# Exploring a nanobody interface with ribonuclease VapC

The target is ribonuclease VapC from Microcella, possibly a single domain of it.

Target sequence: MIVVDASVLVALVSGSAEEVGRAAAALEEEPHWVVPEHTMIECVSAMRSMTLRGAMRTGRLADDVQQLVDLHLDVWPTEPLLGRVIALMQNVSAFDAAYLALAEELSAPFVTLDRRLASVPGIRCTVRVPGADDLSPSPRR

Starting nanobody, numbered sequentially rather than by an antibody scheme: QVQLVESGGGLVQAEGSLRLSCLVSGDLGSSFIMGWYRQAPGKQREFVARILRSGSIYYADSVRGRFTISKDNSKKTLYLQMGSLQPEDTAVYYCRLIAEGDYWGQGTQVTVSS

The predicted pose of the binder on its target:
């Protein structure tokens, strides 16, 4: 199993052909995709931000959200992770800390397009970032 | 434009077997994520299985050990081998491909009689 960042999922569903290729490469060897419970809304928020800045047509949003739902992600509750989230929050956002904490709990790799998450102090999971220069910014709001 | 055509559905007795096929009008080998879904009347669409370009496979718990997903790139076909069929497997079955776009077939009816 792998824990999958919202940046990878948004790239897969709403990205350009190049972005889809990078996201698919991150997922290619492991078909069991696990996420913390906030991830679906985080992805929808990122997709909405793409429409607002003209990176995606507004008429695509409902279809892309359905495509995300149809990925069949294994969704895990975040309440048991909050102690570890708080410990990590000094170095990353609470949203990013939830991914890292889940990956630690499951002893699973965390897959992201955000290179900065690979060097977070004190993490206890393997972070996988596909290729050099594969990173895309993940909008938080 | 990619088109998907499912076939192999029909009526079968409980404990029986069926093999579904999904013929792809594009290059199946370039598809990143391929899968089968099903929808019973009045229910939401349910994930059944996926196969990645690497050949890695994931099944829904309800079908694990009974169903087998496979692909043949030379025949441009995705398969679902269904065994030990039960009445609760009755649904319209859809194939799906993700490549540069998200493509769905029209569906094939599977009916399992008790």
């Amino acid at each position: 199993m792998i824990v999958v960042d919202a940046s990878v999922l948004v790239a897969l569903v709403s990205g350009s052909a190049e972005e889809v290729g990078r996201a698919a490469a991150a997922l290619e060897e492991e078909p069991h995709w696990v996420v913390p419970e906030h991830t679906m809304i985080e992805c929808v928020s990122a997709m909405r931000s793409m429409t607002l800045r003209g990176a995606m047509r507004t008429g695509r949003l409902a279809d892309d959200v359905q495509q995300l739902v149809d990925l069949h992600l294994d969704v895990w509750p975040t309440e048991p992770l909050l102690g570890r989230v708080i410990a990590l929050m000094q170095n990353v956002s609470a949203f990013d800390a939830a991914y890292l904490a889940l990956a630690e709990e499951l002893s699973a790799p965390f897959v992201t397009l955000d290179r900065r998450l690979a060097s977070v102090p004190g993490i206890r999971c393997t972070v996988r970032v596909p290729g050099a220069d594969d990173l895309s910014p993940s909008p938080r709001r | 434009q990619v088109q998907l055509v499912e076939s192999g559905g029909g009526l079968v007795q409980a404990e029986g077997s069926l093999r579904l096929s999904c013929l792809v009008s594009g290059d199946l080998g370039s598809s990143f994520i391929m899968g089968w879904y099903r929808q019973a009347p009045g229910k939401q669409r349910e994930f059944v299985a996926r196969i990645l370009r690497s050949g890695s496979i994931y099944y829904a718990d309800s079908v694990r050990g009974r169903f087998t997903i496979s692909k043949d790139n030379s025949k441009k076909t995705l398969y679902l081998q269904m065994g030990s069929l039960q009445p609760e497997d009755t649904a319209v079955y859809y194939c799906r491909l993700i490549a540069e776009g998200d493509y769905w077939g029209q569906g094939t009816q599977v009916t399992v009689s008790s």

All structures and binding effects described here are computed predictions, not measurements.

## 1. What does S54K + I98N + A99W do?

The binder's S54 hydrogen-bonds to the target's E28 backbone, while CDR3 residues I98 and A99 graze target L71 and V20. The mutant is predicted to be neutral, so the starting design remains the parent, the best design so far.

K54 forms a salt bridge with target E29, N98 still grazes L71, and W99 rests against L12, A24 and W33. Binder R96 loses its hydrogen bond to the target's Q67 backbone, so gains and losses may cancel.

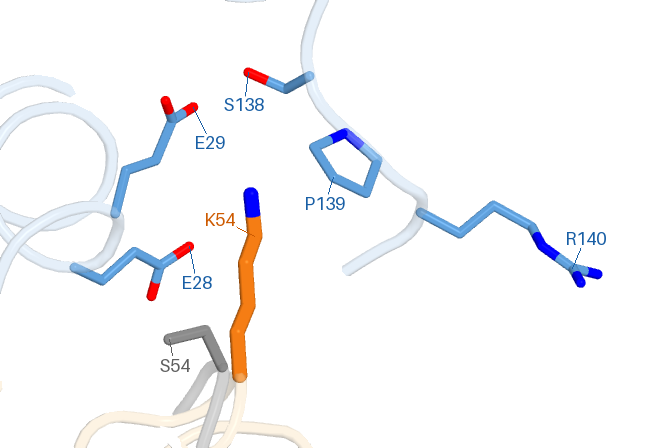
S54K near target E28 and E29, with the old side chain gray, the new one orange and target residues blue. These views use one predicted model apiece and draw its polar contacts as dashes; the discussion ignores those that don't recur across predictions.

## 2. How does S56G fare in CDR2?

Binder S56 hydrogen-bonds to the target's E29 backbone and lies against P31. The replacement is predicted to strengthen binding, and this mutant becomes the parent.

G56 gives up the hydrogen bond and only brushes P31, so contacts do not explain the gain. Glycine's backbone freedom may suit this turn.

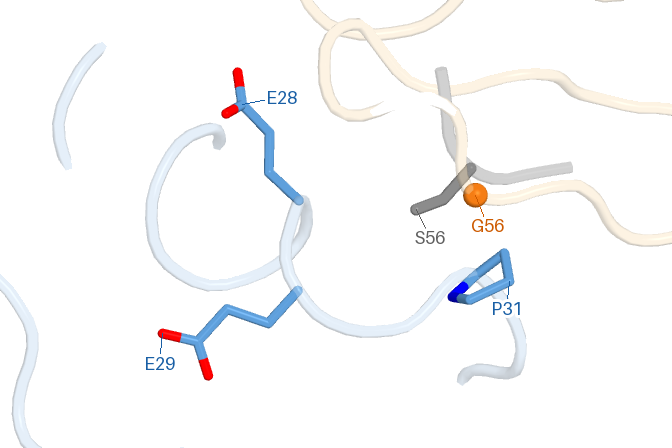
S56G beside target E28, E29 and P31.

## 3. Does I33L make a difference?

In the binder's CDR1, I33 contacts target L12 and W33. The predicted effect is neutral, and the parent stays.

L33 keeps only W33, while neighboring binder F32 leaves target G21 and reaches L12, L27 and E28. The two side chains seem to redistribute the packing between them.

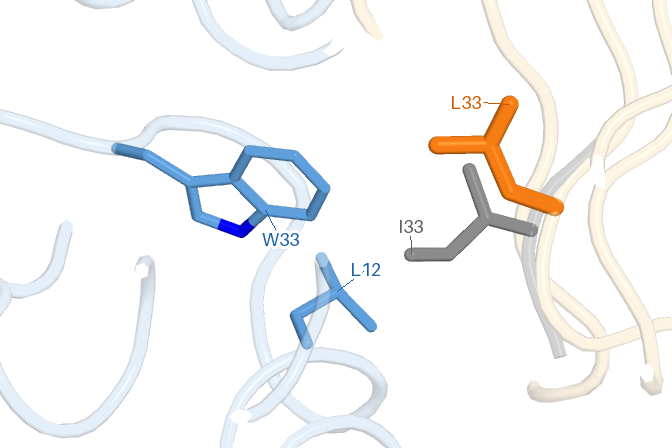
I33L with target L12 and W33.

## 4. What happens with R50M + R96Y + A99L?

Binder R50 hydrogen-bonds to the backbone of target P31, L71 and H72 and leans on W33. Binder R96 bonds to the Q67 and D70 backbone, and A99 grazes V20. This mutant comes out far behind in the prediction.

It has no reliable binding pose. Methionine and tyrosine cannot reproduce arginine's array of hydrogen-bond donors, a plausible cause, though no replacement is isolated.

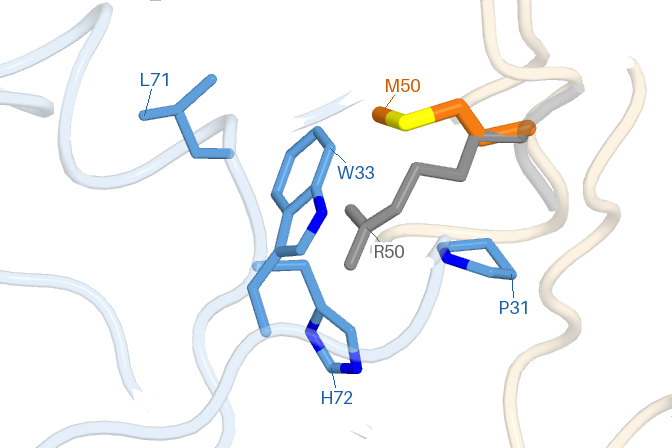
R50M overlaid on the parent's pose, with target P31, W33, L71 and H72.

## 5. What is the effect of A99D?

The binder's A99 makes only glancing contact with target V20. The replacement is predicted to be strongly deleterious.

D99 skims V20 and G21. Binder R96 and D102 lose their contacts with target Q67, and binder L52 shifts from W33 to E29. A negative charge is probably costly beside this nonpolar patch, where even bulky tryptophan was tolerated in mutant 1.

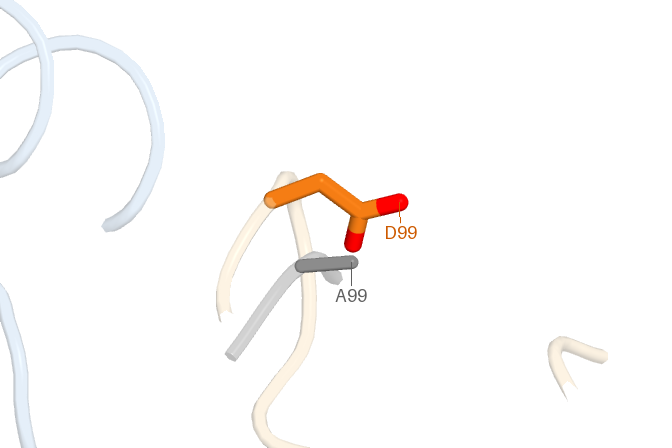
A99D, with no target residue close enough to be drawn.

## 6. How does CDR2 respond to L52R + S54N + G56L?

Binder L52 sits against target E28, P31 and W33, S54 bonds to the E28 backbone, and G56 brushes P31. The mutant is expected to be a much weaker binder.

The prediction settles on no trustworthy pose. Arginine may fit poorly against the proline and tryptophan rings, or leucine may strain the turn, but these effects cannot be separated.

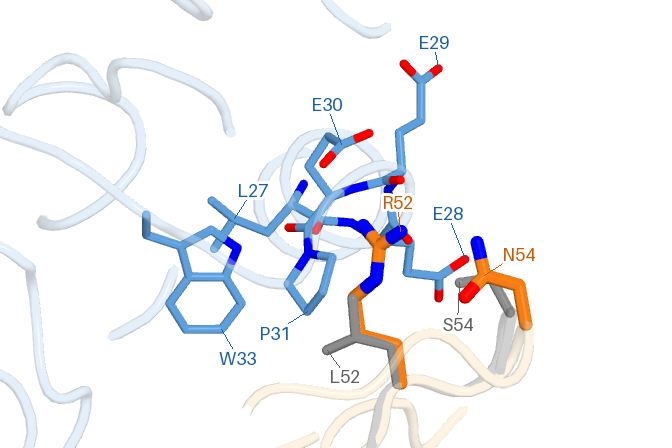
L52R and S54N overlaid on the parent's pose, near target E28, E29, P31 and W33.

## 7. What follows from S54N + R96T + D102Y?

The binder's S54 bonds to the backbone of target E28, and R96 to that of Q67 and D70, while D102 touches Q67. Together the replacements are predicted to weaken binding.

N54 only skims E28 and E29, T96 has no lasting contact, and Y102 lies against Q67 and L71. Binder S31 gains target A25 and a hydrogen bond to E28, but F32 loses G21 and A24, and L52 loses W33. The missing backbone bonds and packing may outweigh the additions.

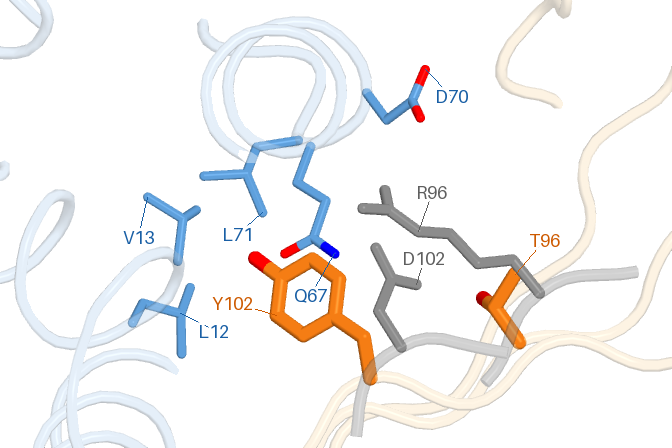
R96T and D102Y near target Q67, D70 and L71.

## 8. Where does I33L + S54K + I98L land?

Binder I33 contacts target L12 and W33, S54 bonds to the E28 backbone, and I98 grazes L12 and L71. The mutant comes out ahead in the prediction and becomes the parent, carrying all three replacements forward.

L33 keeps W33, K54 lies along E28 without a salt bridge, and L98 brushes Q67 and L71. Binder F32 again trades G21 for L12, L27 and E28, while R96 loses its Q67 bond. Since I33L alone was neutral, the gain probably involves one or both of the others, perhaps through lysine's charge beside the acidic target surface.

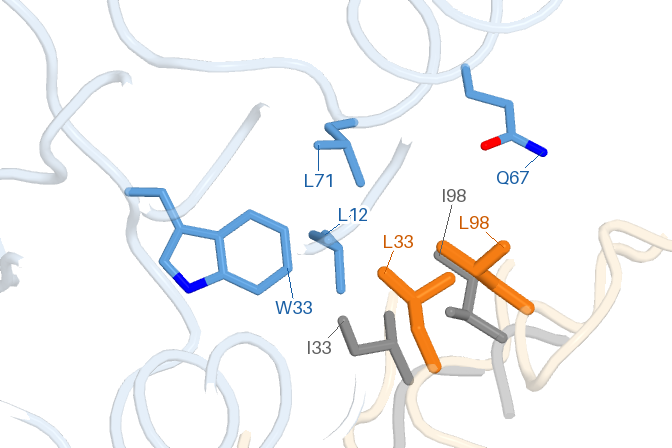
I33L and I98L with target L12, W33, Q67 and L71.

## 9. What does F32W change?

Binder F32 now nestles among target L12, A24, L27, E28 and W33. Predicted binding is essentially unchanged, so phenylalanine stays.

W32 touches the same residues, suggesting that either aromatic ring covers this largely hydrophobic patch adequately.

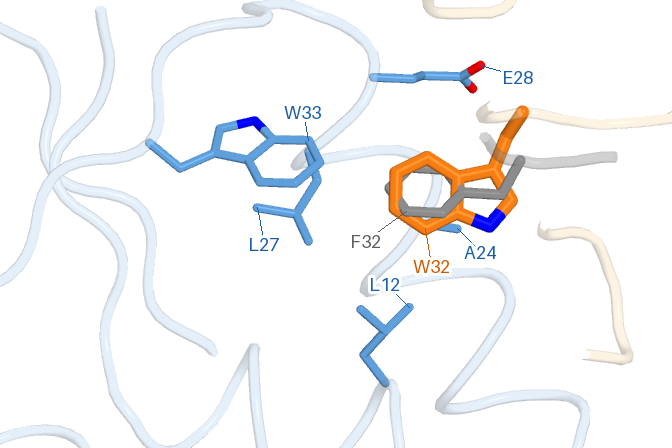
F32W among target L12, A24, L27, E28 and W33.

## 10. How does G56S + Y58R + D102L compare?

The binder's G56 brushes target P31, Y58 rests on P31 and H32, and D102 touches Q67. The predicted effect is strongly negative.

S56 regains its E29 backbone bond and P31 packing, R58 and L102 keep their predecessors' partners, and binder L98 reaches target L12. These contacts do not explain the drop. Undoing S56G plausibly contributes, given mutant 2.

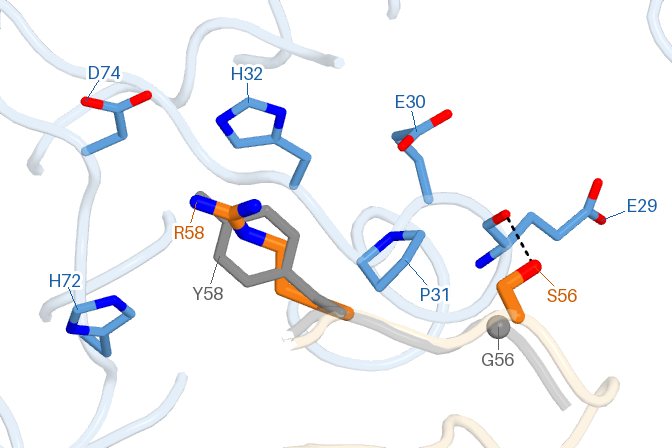
G56S and Y58R near target E29, P31 and H32.

## 11. What comes of K54R + I57T + L98I?

Binder K54 lies along target E28, I57 grazes P31, and L98 brushes Q67 and L71. The mutant is expected to be a weaker binder.

R54 makes salt bridges with E28 and E29, T57 still grazes P31, and I98 retains only L71. Exposed salt bridges may add little because they compete with water. The loss could come from any of the replacements.

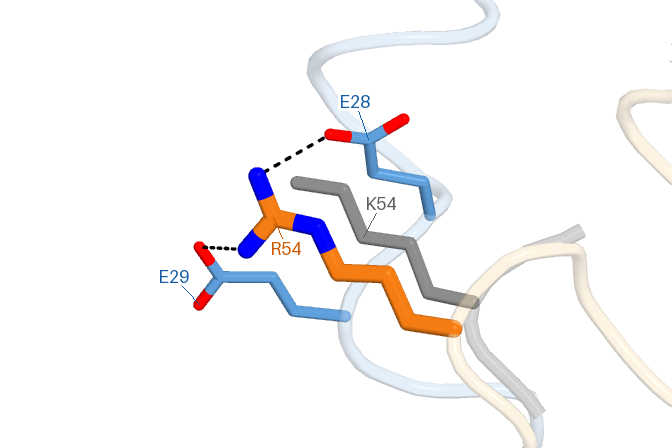
K54R beside target E28 and E29.

## 12. What does R50W + R96V + D102Q do?

Binder R50 bonds to the backbone of target P31 and L71 and leans on W33, R96 bonds to the D70 backbone, and D102 touches Q67. This combination is predicted to weaken binding greatly.

No dependable pose emerges. As in mutant 4, both arginines are gone, which suggests that at least one helps anchor the binder.

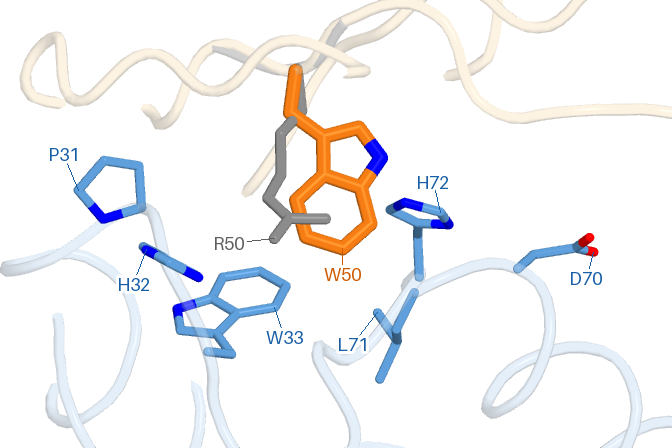
R50W overlaid on the parent's pose, near target P31, W33, L71 and H72.

## 13. How is Y58E received?

The binder's Y58 rests on target P31 and H32. The replacement is predicted to be deleterious.

E58 keeps P31 but loses H32. An aromatic face probably suits these rings better than a flexible charged chain, and a negative charge may also be unwelcome near target D74.

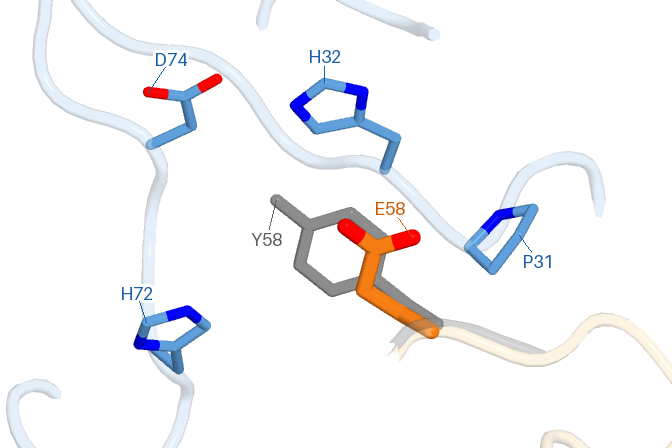
Y58E near target P31, H32, H72 and D74.

## 14. What happens with F32I + R53Y + D102F?

Binder F32 contacts target L12, A24, L27, E28 and W33, while R53 grazes E28 and D102 touches Q67. In the prediction, the mutant comes out far behind.

I32 retains only A24, Y53 has no stable partner, and F102 meets V13 and Q67. Binder R50 regains its H72 backbone bond, and L98 reaches L12. Lost aromatic packing at position 32 is a likely contributor, though it is not tested alone.

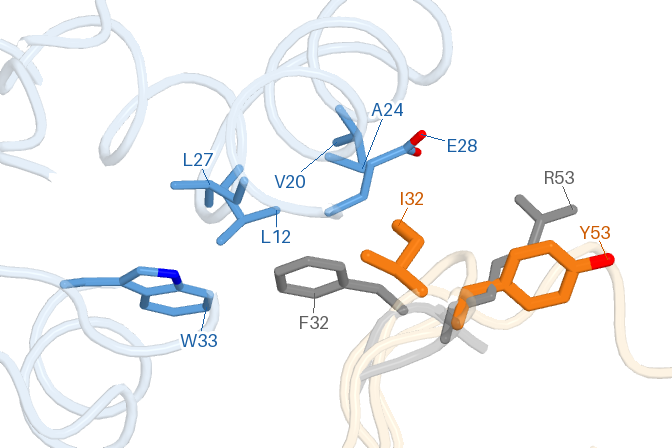
F32I and R53Y near target L12, A24, L27, E28 and W33.

## 15. What does D102Y do by itself?

The binder's D102 touches target Q67. The predicted effect is negative.

Y102 keeps that contact, binder R96 gains a hydrogen bond to Q67, and L98 reaches L12, so contacts do not account for the loss. Aspartate may help organize CDR3, which would fit the poorer predictions for every mutant replacing it.

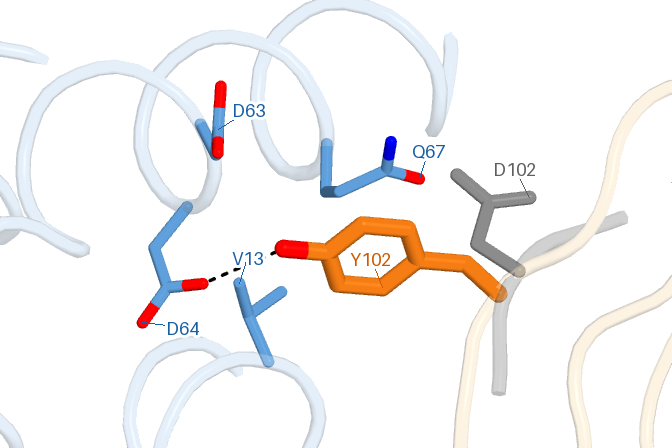
D102Y near target V13, D63, D64 and Q67.

## What does this target want from a binder?

The best design is mutant 8, which differs from the start by I33L + S54K + S56G + I98L. It is expected to be a much stronger binder, and its interface is predicted with confidence.

Final sequence: QVQLVESGGGLVQAEGSLRLSCLVSGDLGSSFLMGWYRQAPGKQREFVARILRKGGIYYADSVRGRFTISKDNSKKTLYLQMGSLQPEDTAVYYCRLLAEGDYWGQGTQVTVSS

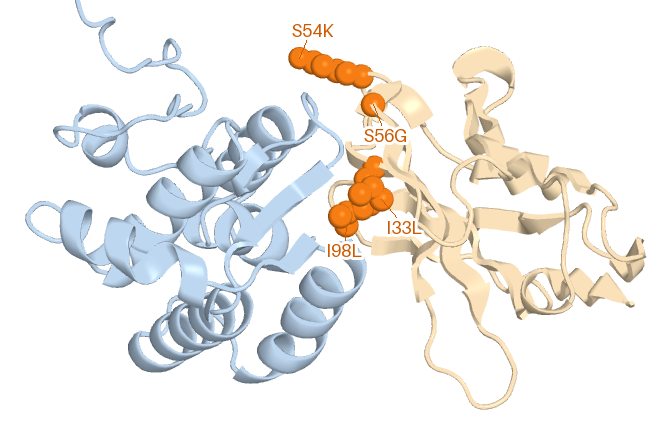
The final complex, with the target pale blue, the binder pale orange and side chains that differ from the start as orange spheres.

The predictions favor an aromatic residue at binder position 32 against target L12, A24, L27 and W33, with leucine or isoleucine at 33. In CDR2, they favor glycine at 56 and tyrosine at 58, over target P31 and H32. Binder L52 covers P31 and W33, while K54 and L98 are supported only in combination.

The modelled polar anchors are binder R50, bonding to the target's P31 and L71 backbone, and R96, bonding to that of D70. Framework residues Y37, R45 and W104 also surround target D70, and F47 meets H72, though none of these is varied.

The predictions favor keeping both arginines and D102, and avoiding acidic side chains at binder positions 58 and 99. Extra salt bridges or hydrogen bonds do not by themselves signal stronger predicted binding.